Researcher: A phenylalanine on a helix of PdtorfG, a protein from Pseudomonadota, meets both helices of this 71-residue minibinder.

The target sequence is: MALLIKRQALGQVLAQARRDHPLETCGIVASSLEAQLATRVIPMRNQAASQTFFRLDSQEQFQVFRSLDDRNEFQRVIYHSHTASEAYPSREDIEYAGYPEAHHLIVSTWENAREPARCFRILRGKVIEESISIVE

The starting binder is: SLEAEYERVDERIESLLRRAIYYARLTARTDGGDPNSPGYQAAEAEFYRLMGLAEEALEEKFRVQEAIDRQ

In silico complex, binder last:
Amino acid sequence: MALLIKRQALGQVLAQARRDHPLETCGIVASSLEAQLATRVIPMRNQAASQTFFRLDSQEQFQVFRSLDDRNEFQRVIYHSHTASEAYPSREDIEYAGYPEAHHLIVSTWENAREPARCFRILRGKVIEESISIVE
Amino acid sequence: SLEAEYERVDERIESLLRRAIYYARLTARTDGGDPNSPGYQAAEAEFYRLMGLAEEALEEKFRVQEAIDRQ
Repeated sequence: MALLIKRQALGQVLAQARRDHPLETCGIVASSLEAQLATRVIPMRNQAASQTFFRLDSQEQFQVFRSLDDRNEFQRVIYHSHTASEAYPSREDIEYAGYPEAHHLIVSTWENAREPARCFRILRGKVIEESISIVE
Repeated sequence: SLEAEYERVDERIESLLRRAIYYARLTARTDGGDPNSPGYQAAEAEFYRLMGLAEEALEEKFRVQEAIDRQ
């Protein structure tokens, strides 16, 4: 299994995370409904202590999903950043994951992180890591 | 079993969130997307209702997970 993501989109996510450090950042990367390729980054407000899309502000979620329909897009990726740990989902990330059809992209701005970005599927409390396929 | 109960609650959350997404997206196509229209407002209300149910189910999942942890 692999996440297909445009280099520009992944770059935008990483740049946002670096800009916001030491605050954690989050958002969505959308794809068209017909394709699996994540292309459009939609940054979102990070509510205190919540890093999962489900626990983000409900009004903002509503507006995001409405905008996706206007564009015939799908919430392909849900992402957030870690500022003091590796790019691996915390127990809270796993427990609050609610969108099994989305790829969970975690980026790390921690100076000691071995990898800046990792991608997972989180289903029923289980974590499966996926490769990231960057499309130019 | 507690594992079976966890999976059942998790499937319910997934269903509720998928339905909530459906209604949020529906507002864009209802009555020209007019937020003052009755169809828009009904779909918007359904989104928030379903999100509330998902939040309640998440609390249940958390309790089931705590019980699993105590095994």

What surrounds that phenylalanine?

Modeller: It is target F62, and its helix also presents F65, R66 and D69. The site continues across target F54, Y96 and Y99 to the charged E95 and R124. All structures and binding outcomes here are computed predictions, not measurements. Each variant is built on and compared with the best design so far, the reference.

Researcher: Binder E44 rests on target F62, and binder Q65 on target E95. What does E44K/Q65R do?

Modeller: It ranks about level, so the reference stays. K44 still touches target F62. R65 forms a salt bridge with target E95 but approaches the target's positive R91, so attraction and repulsion may cancel.

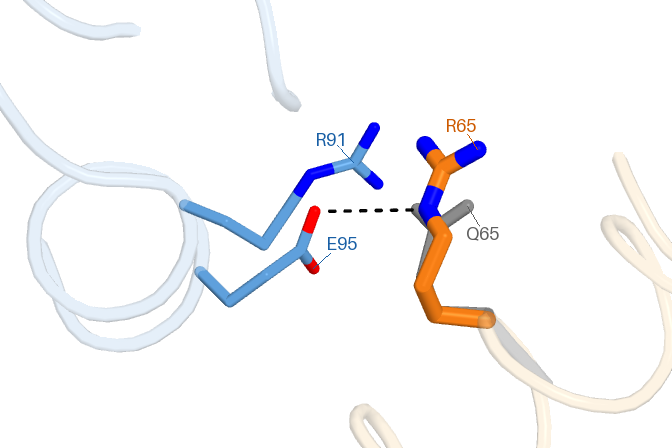
Q65R beside target R91 and E95, with the old side chain gray, the new one orange and target residues blue. Dashes in these pictures mark polar contacts in a single prediction; the description keeps to bonds found in a majority of the models.

Researcher: Binder I21 lies against target F65 and Y99. How does I21W fare?

Modeller: Predicted binding is weaker. Tryptophan keeps both partners, reaches target F53 and hydrogen-bonds to target Q61, but binder R25 loses its salt bridge to target D69. The bulky ring may disturb its neighbor.

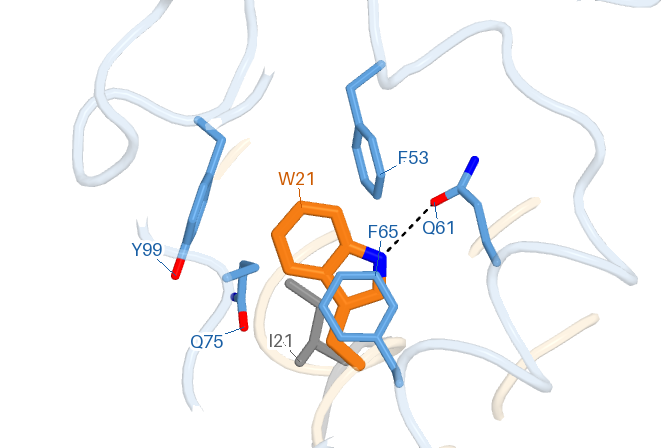
I21W among target F53, Q61, F65, Q75 and Y99.

Researcher: And E55D, where the binder's glutamate only grazes target F54 and S58?

Modeller: The rank is essentially unchanged, and the mutation is not kept. D55 makes a salt bridge with target R55, while a backbone hydrogen bond between binder T27 and target R66 disappears, possibly offsetting it.

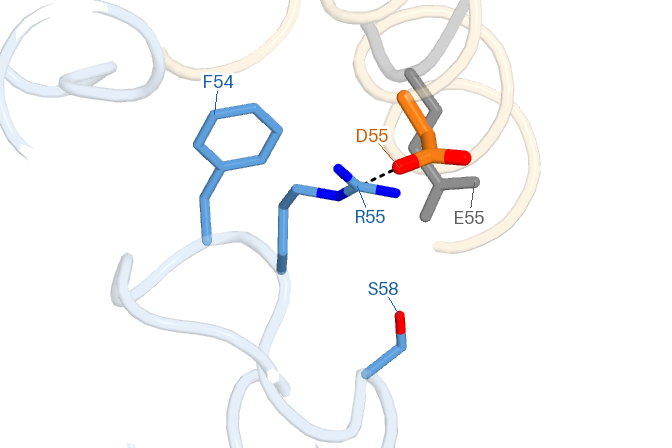
E55D near target F54, R55 and S58.

Researcher: Binder Y48 covers target S58 and Q59. What about Y48Q?

Modeller: It is inferior by the score. Glutamine hydrogen-bonds to both residues, but those bonds apparently do not replace the ring's broad surface. Polar groups must give up water to pair, which often limits their benefit.

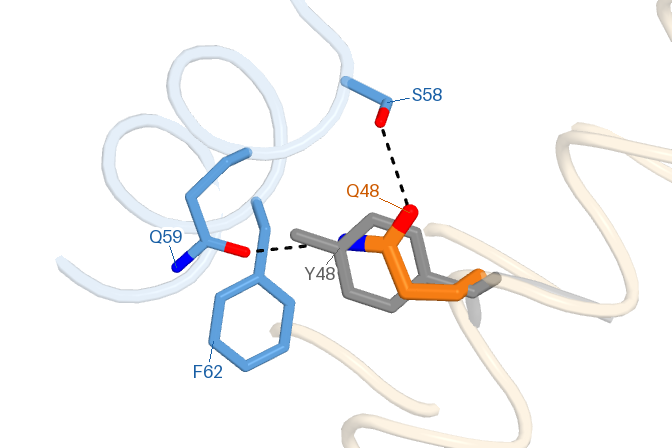
Y48Q with target S58, Q59 and F62.

Researcher: Binder L58 sits against target F54 and Y96. What happens with L58F?

Modeller: Predicted binding is far stronger, and this variant becomes the reference. F58 has the same partners, so the contacts alone do not explain the gain. A flat ring plausibly fits these aromatic side chains better than branched leucine does.

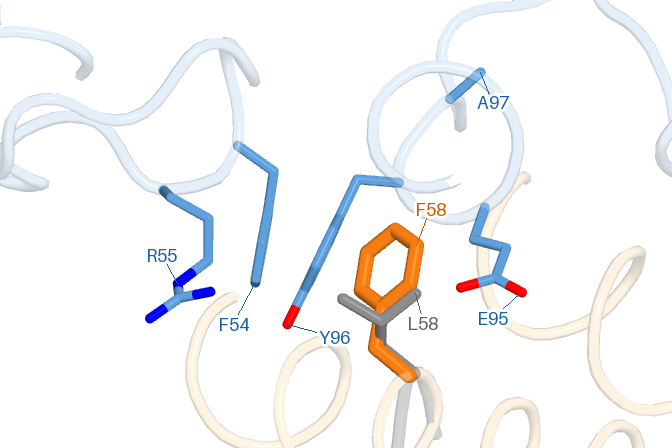
L58F among target F54, R55, E95, Y96 and A97.

Researcher: The binder's own F62 now touches target E95 and Y96. How does F62A compare?

Modeller: The two are roughly tied, so the reference holds. Alanine makes no lasting target contact, suggesting that this ring is dispensable.

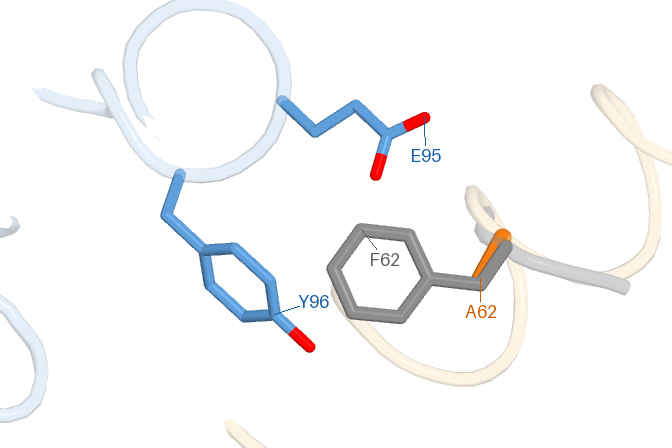
Binder F62A beside target E95 and Y96.

Researcher: Binder D10 touches target R124. Binder R25 lies along target F65, L68 and D69, with a salt bridge to D69 and a hydrogen bond to the target's E73 backbone. What does D10E/R25K give?

Modeller: It ranks far lower. E10 still touches target R124, but K25 retains only a contact with target D69, without the salt bridge. Lysine probably lacks the reach and hydrogen-bonding geometry of arginine, although neither mutation is isolated here.

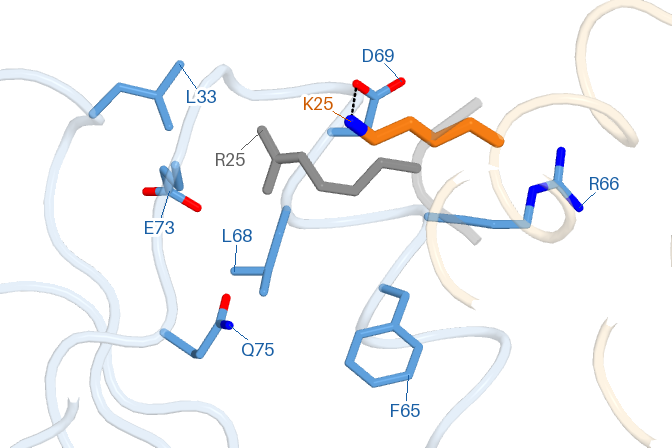
R25K with target F65, L68, D69, E73 and nearby residues.

Researcher: Binder R29 also forms a salt bridge with target D69. What if both arginines change, in R25Y/R29S?

Modeller: That variant is far inferior by the score. The binder cannot be placed reliably, so its contacts are unknown. Removing both positive charges beside target D69 is a plausible cause.

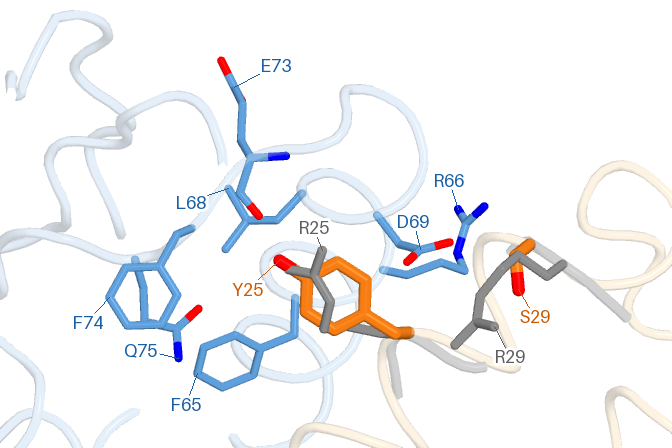
R25Y/R29S superimposed on the reference pose, near target F65, L68, D69 and E73.

Researcher: Binder K61 leans on target E95 and hydrogen-bonds to its backbone. And K61N?

Modeller: Predicted binding weakens. Asparagine hardly reaches target E95, and binder L17, M51 and A54 all lose contact with target F54. The long lysine may help hold this region in place.

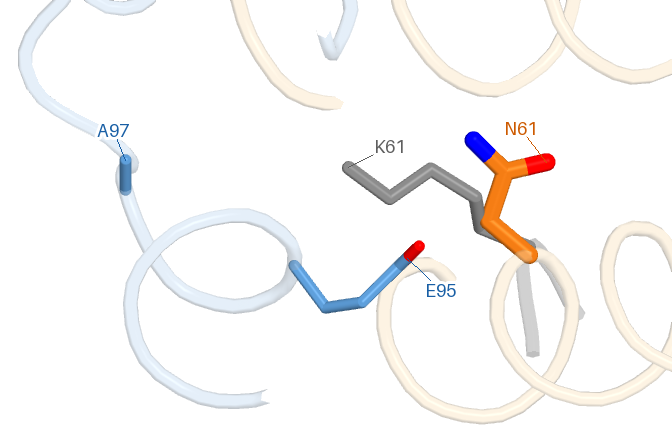
K61N near target E95 and A97.

Researcher: Back at binder F62, against target E95 and Y96, what does F62K do?

Modeller: It makes no appreciable difference to the rank and is not carried forward. Lysine touches target E95 but not Y96. As with alanine, losing the ring seems to cost little.

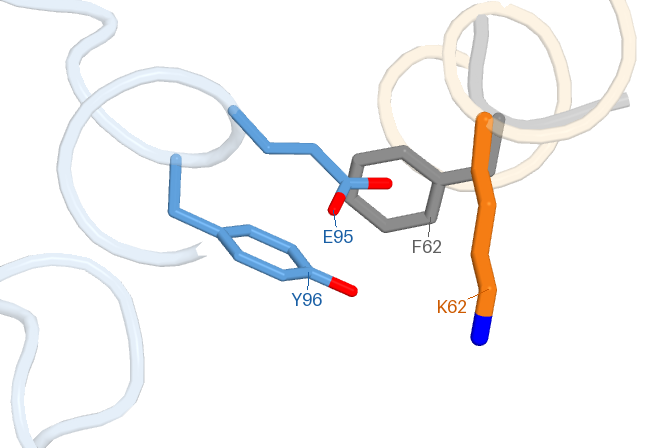
Binder F62K beside target E95 and Y96.

Researcher: What about E44R, at the binder glutamate resting on target F62?

Modeller: Predicted binding is far weaker, and the binder's placement is too uncertain to interpret. Charge reversal alone is a doubtful explanation, since lysine was tolerated here, albeit alongside Q65R on an earlier reference. Arginine's larger end group may be harder to accommodate.

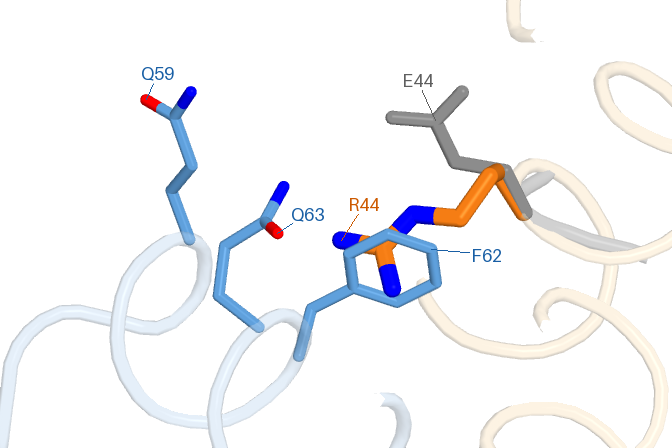
E44R superimposed on the reference pose, near target Q59, F62 and Q63.

Researcher: Binder R29 pairs with target D69, and binder E55 now touches target F54. How does R29E/E55A rank?

Modeller: Far lower. E29 puts a negative charge beside target D69, binder R25 leaves target F65 and L68, and A55 only brushes target F54. Repulsion is the likely cause, though E55A may contribute.

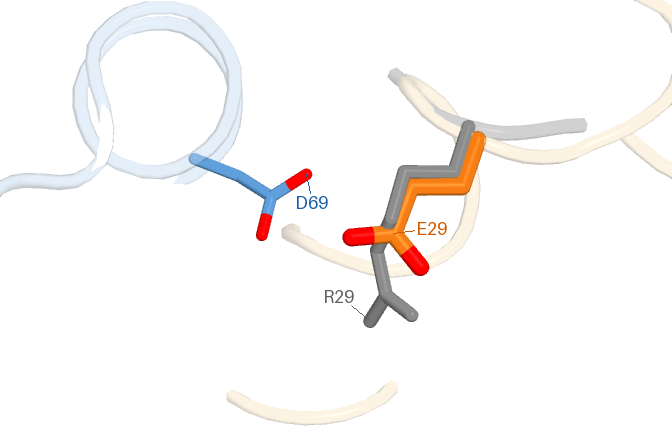
R29E facing target D69.

Researcher: Binder A54 sits against target F54. What comes of A54Y?

Modeller: It is inferior by the score. Tyrosine merely skims target F54 and G98, while binder L17 and M51 lose their contacts with that phenylalanine. There may be too little room for a ring.

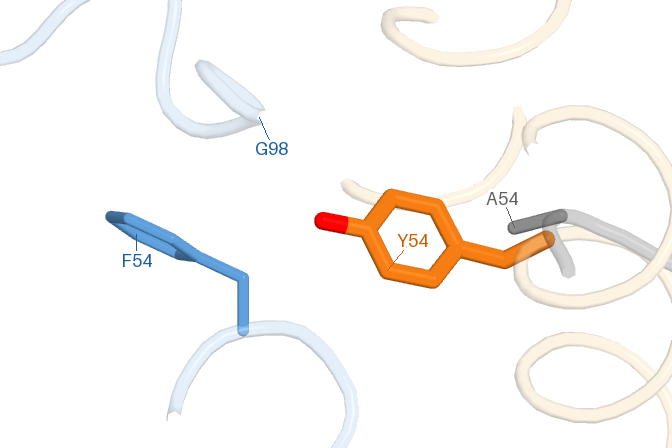
A54Y beside target F54 and G98.

Researcher: Binder L17 touches target F54, G98 and Y99, sharing the phenylalanine with binder A54. What about L17A/A54I?

Modeller: The pair gives much weaker predicted binding. A17 scarcely reaches target G98 and Y99. I54 keeps contact with target F54, but binder M51 loses it. Removing leucine probably leaves a hydrophobic gap, though crowding by isoleucine cannot be excluded.

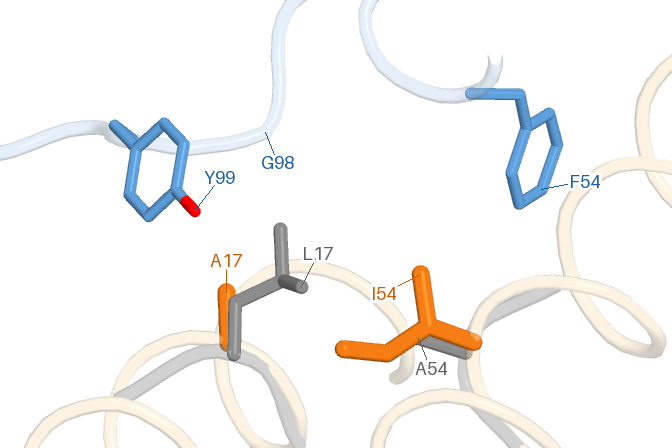
L17A/A54I with target F54, G98 and Y99.

Researcher: Returning to binder I21, against target F65 and Y99, how does I21E fare?

Modeller: It ranks higher and joins L58F in the reference. E21 keeps only target F65, with no new salt bridge. Binder A24 and F47 gain contact with that ring, while binder R25 loses it and packing around target D69 thins. A small resettling around target F65 may help, but the contacts offer no clear explanation.

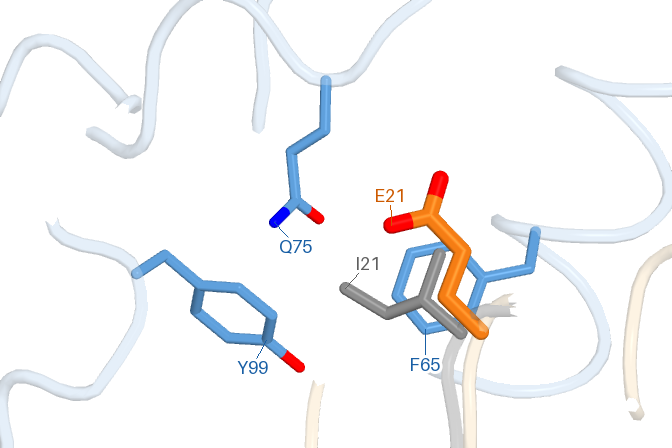
I21E among target F65, Q75 and Y99.

Researcher: In this reference, binder D10 touches target R124 and hydrogen-bonds to its backbone, while binder E55 has no stable partner. What does D10S/E55D do?

Modeller: It is superior by the score, and both mutations are kept. S10 still touches target R124, which gains a salt bridge from binder E7. D55 pairs with target R55, and binder T27 regains its backbone hydrogen bond with target R66. The new salt bridges may help, but E55D alone was neutral on the starting design, so neither mutation can take sole credit.

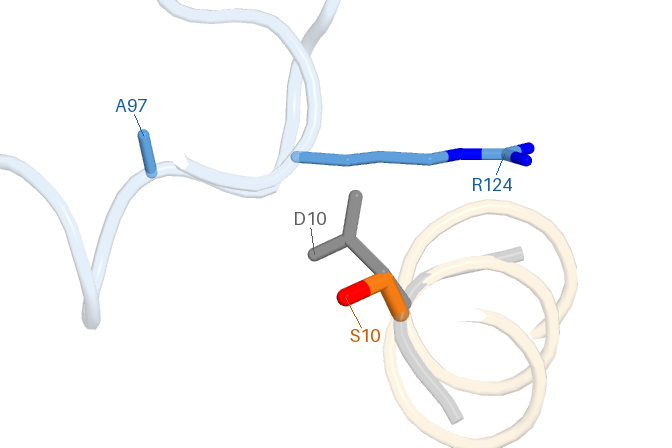
D10S near target A97 and R124.

Researcher: Which design is best overall?

Modeller: The one carrying D10S/I21E/E55D/L58F. It ranks far higher than the start, and its interface is confidently predicted.

Its sequence is: SLEAEYERVSERIESLLRRAEYYARLTARTDGGDPNSPGYQAAEAEFYRLMGLADEAFEEKFRVQEAIDRQ

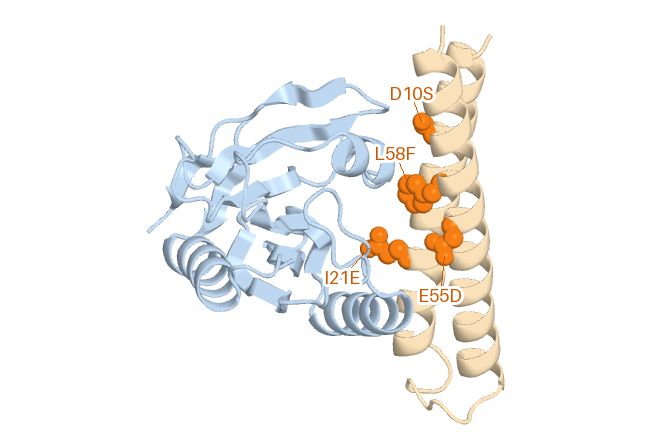
The whole final complex, with the target pale blue, the binder pale orange and side chains that differ from the start as orange spheres.

Researcher: What does this target want from a binder?

Modeller: The predictions favor phenylalanine at binder position 58, against target Y96, and tyrosine at 48, over target S58 and Q59. They also favor a small residue at binder 54 and a long lysine at 61 reaching the target's E95 backbone. Paired mutations suggest keeping binder R25 and R29 at target D69, and binder L17 on target G98 and Y99.

At binder 21, beside target F65, glutamate ranks above isoleucine, and tryptophan below it. Binder S10 and D55 are favored together, with D55 meeting target R55 and binder E7, E11 and E14 surrounding target R124. Binder position 62 tolerates alanine or lysine.

On the binder, the predictions argue against bulky rings at 21 or 54, arginine at 44, glutamine at 48 and asparagine at 61, and probably against shrinking L17 or replacing the arginines that face target D69.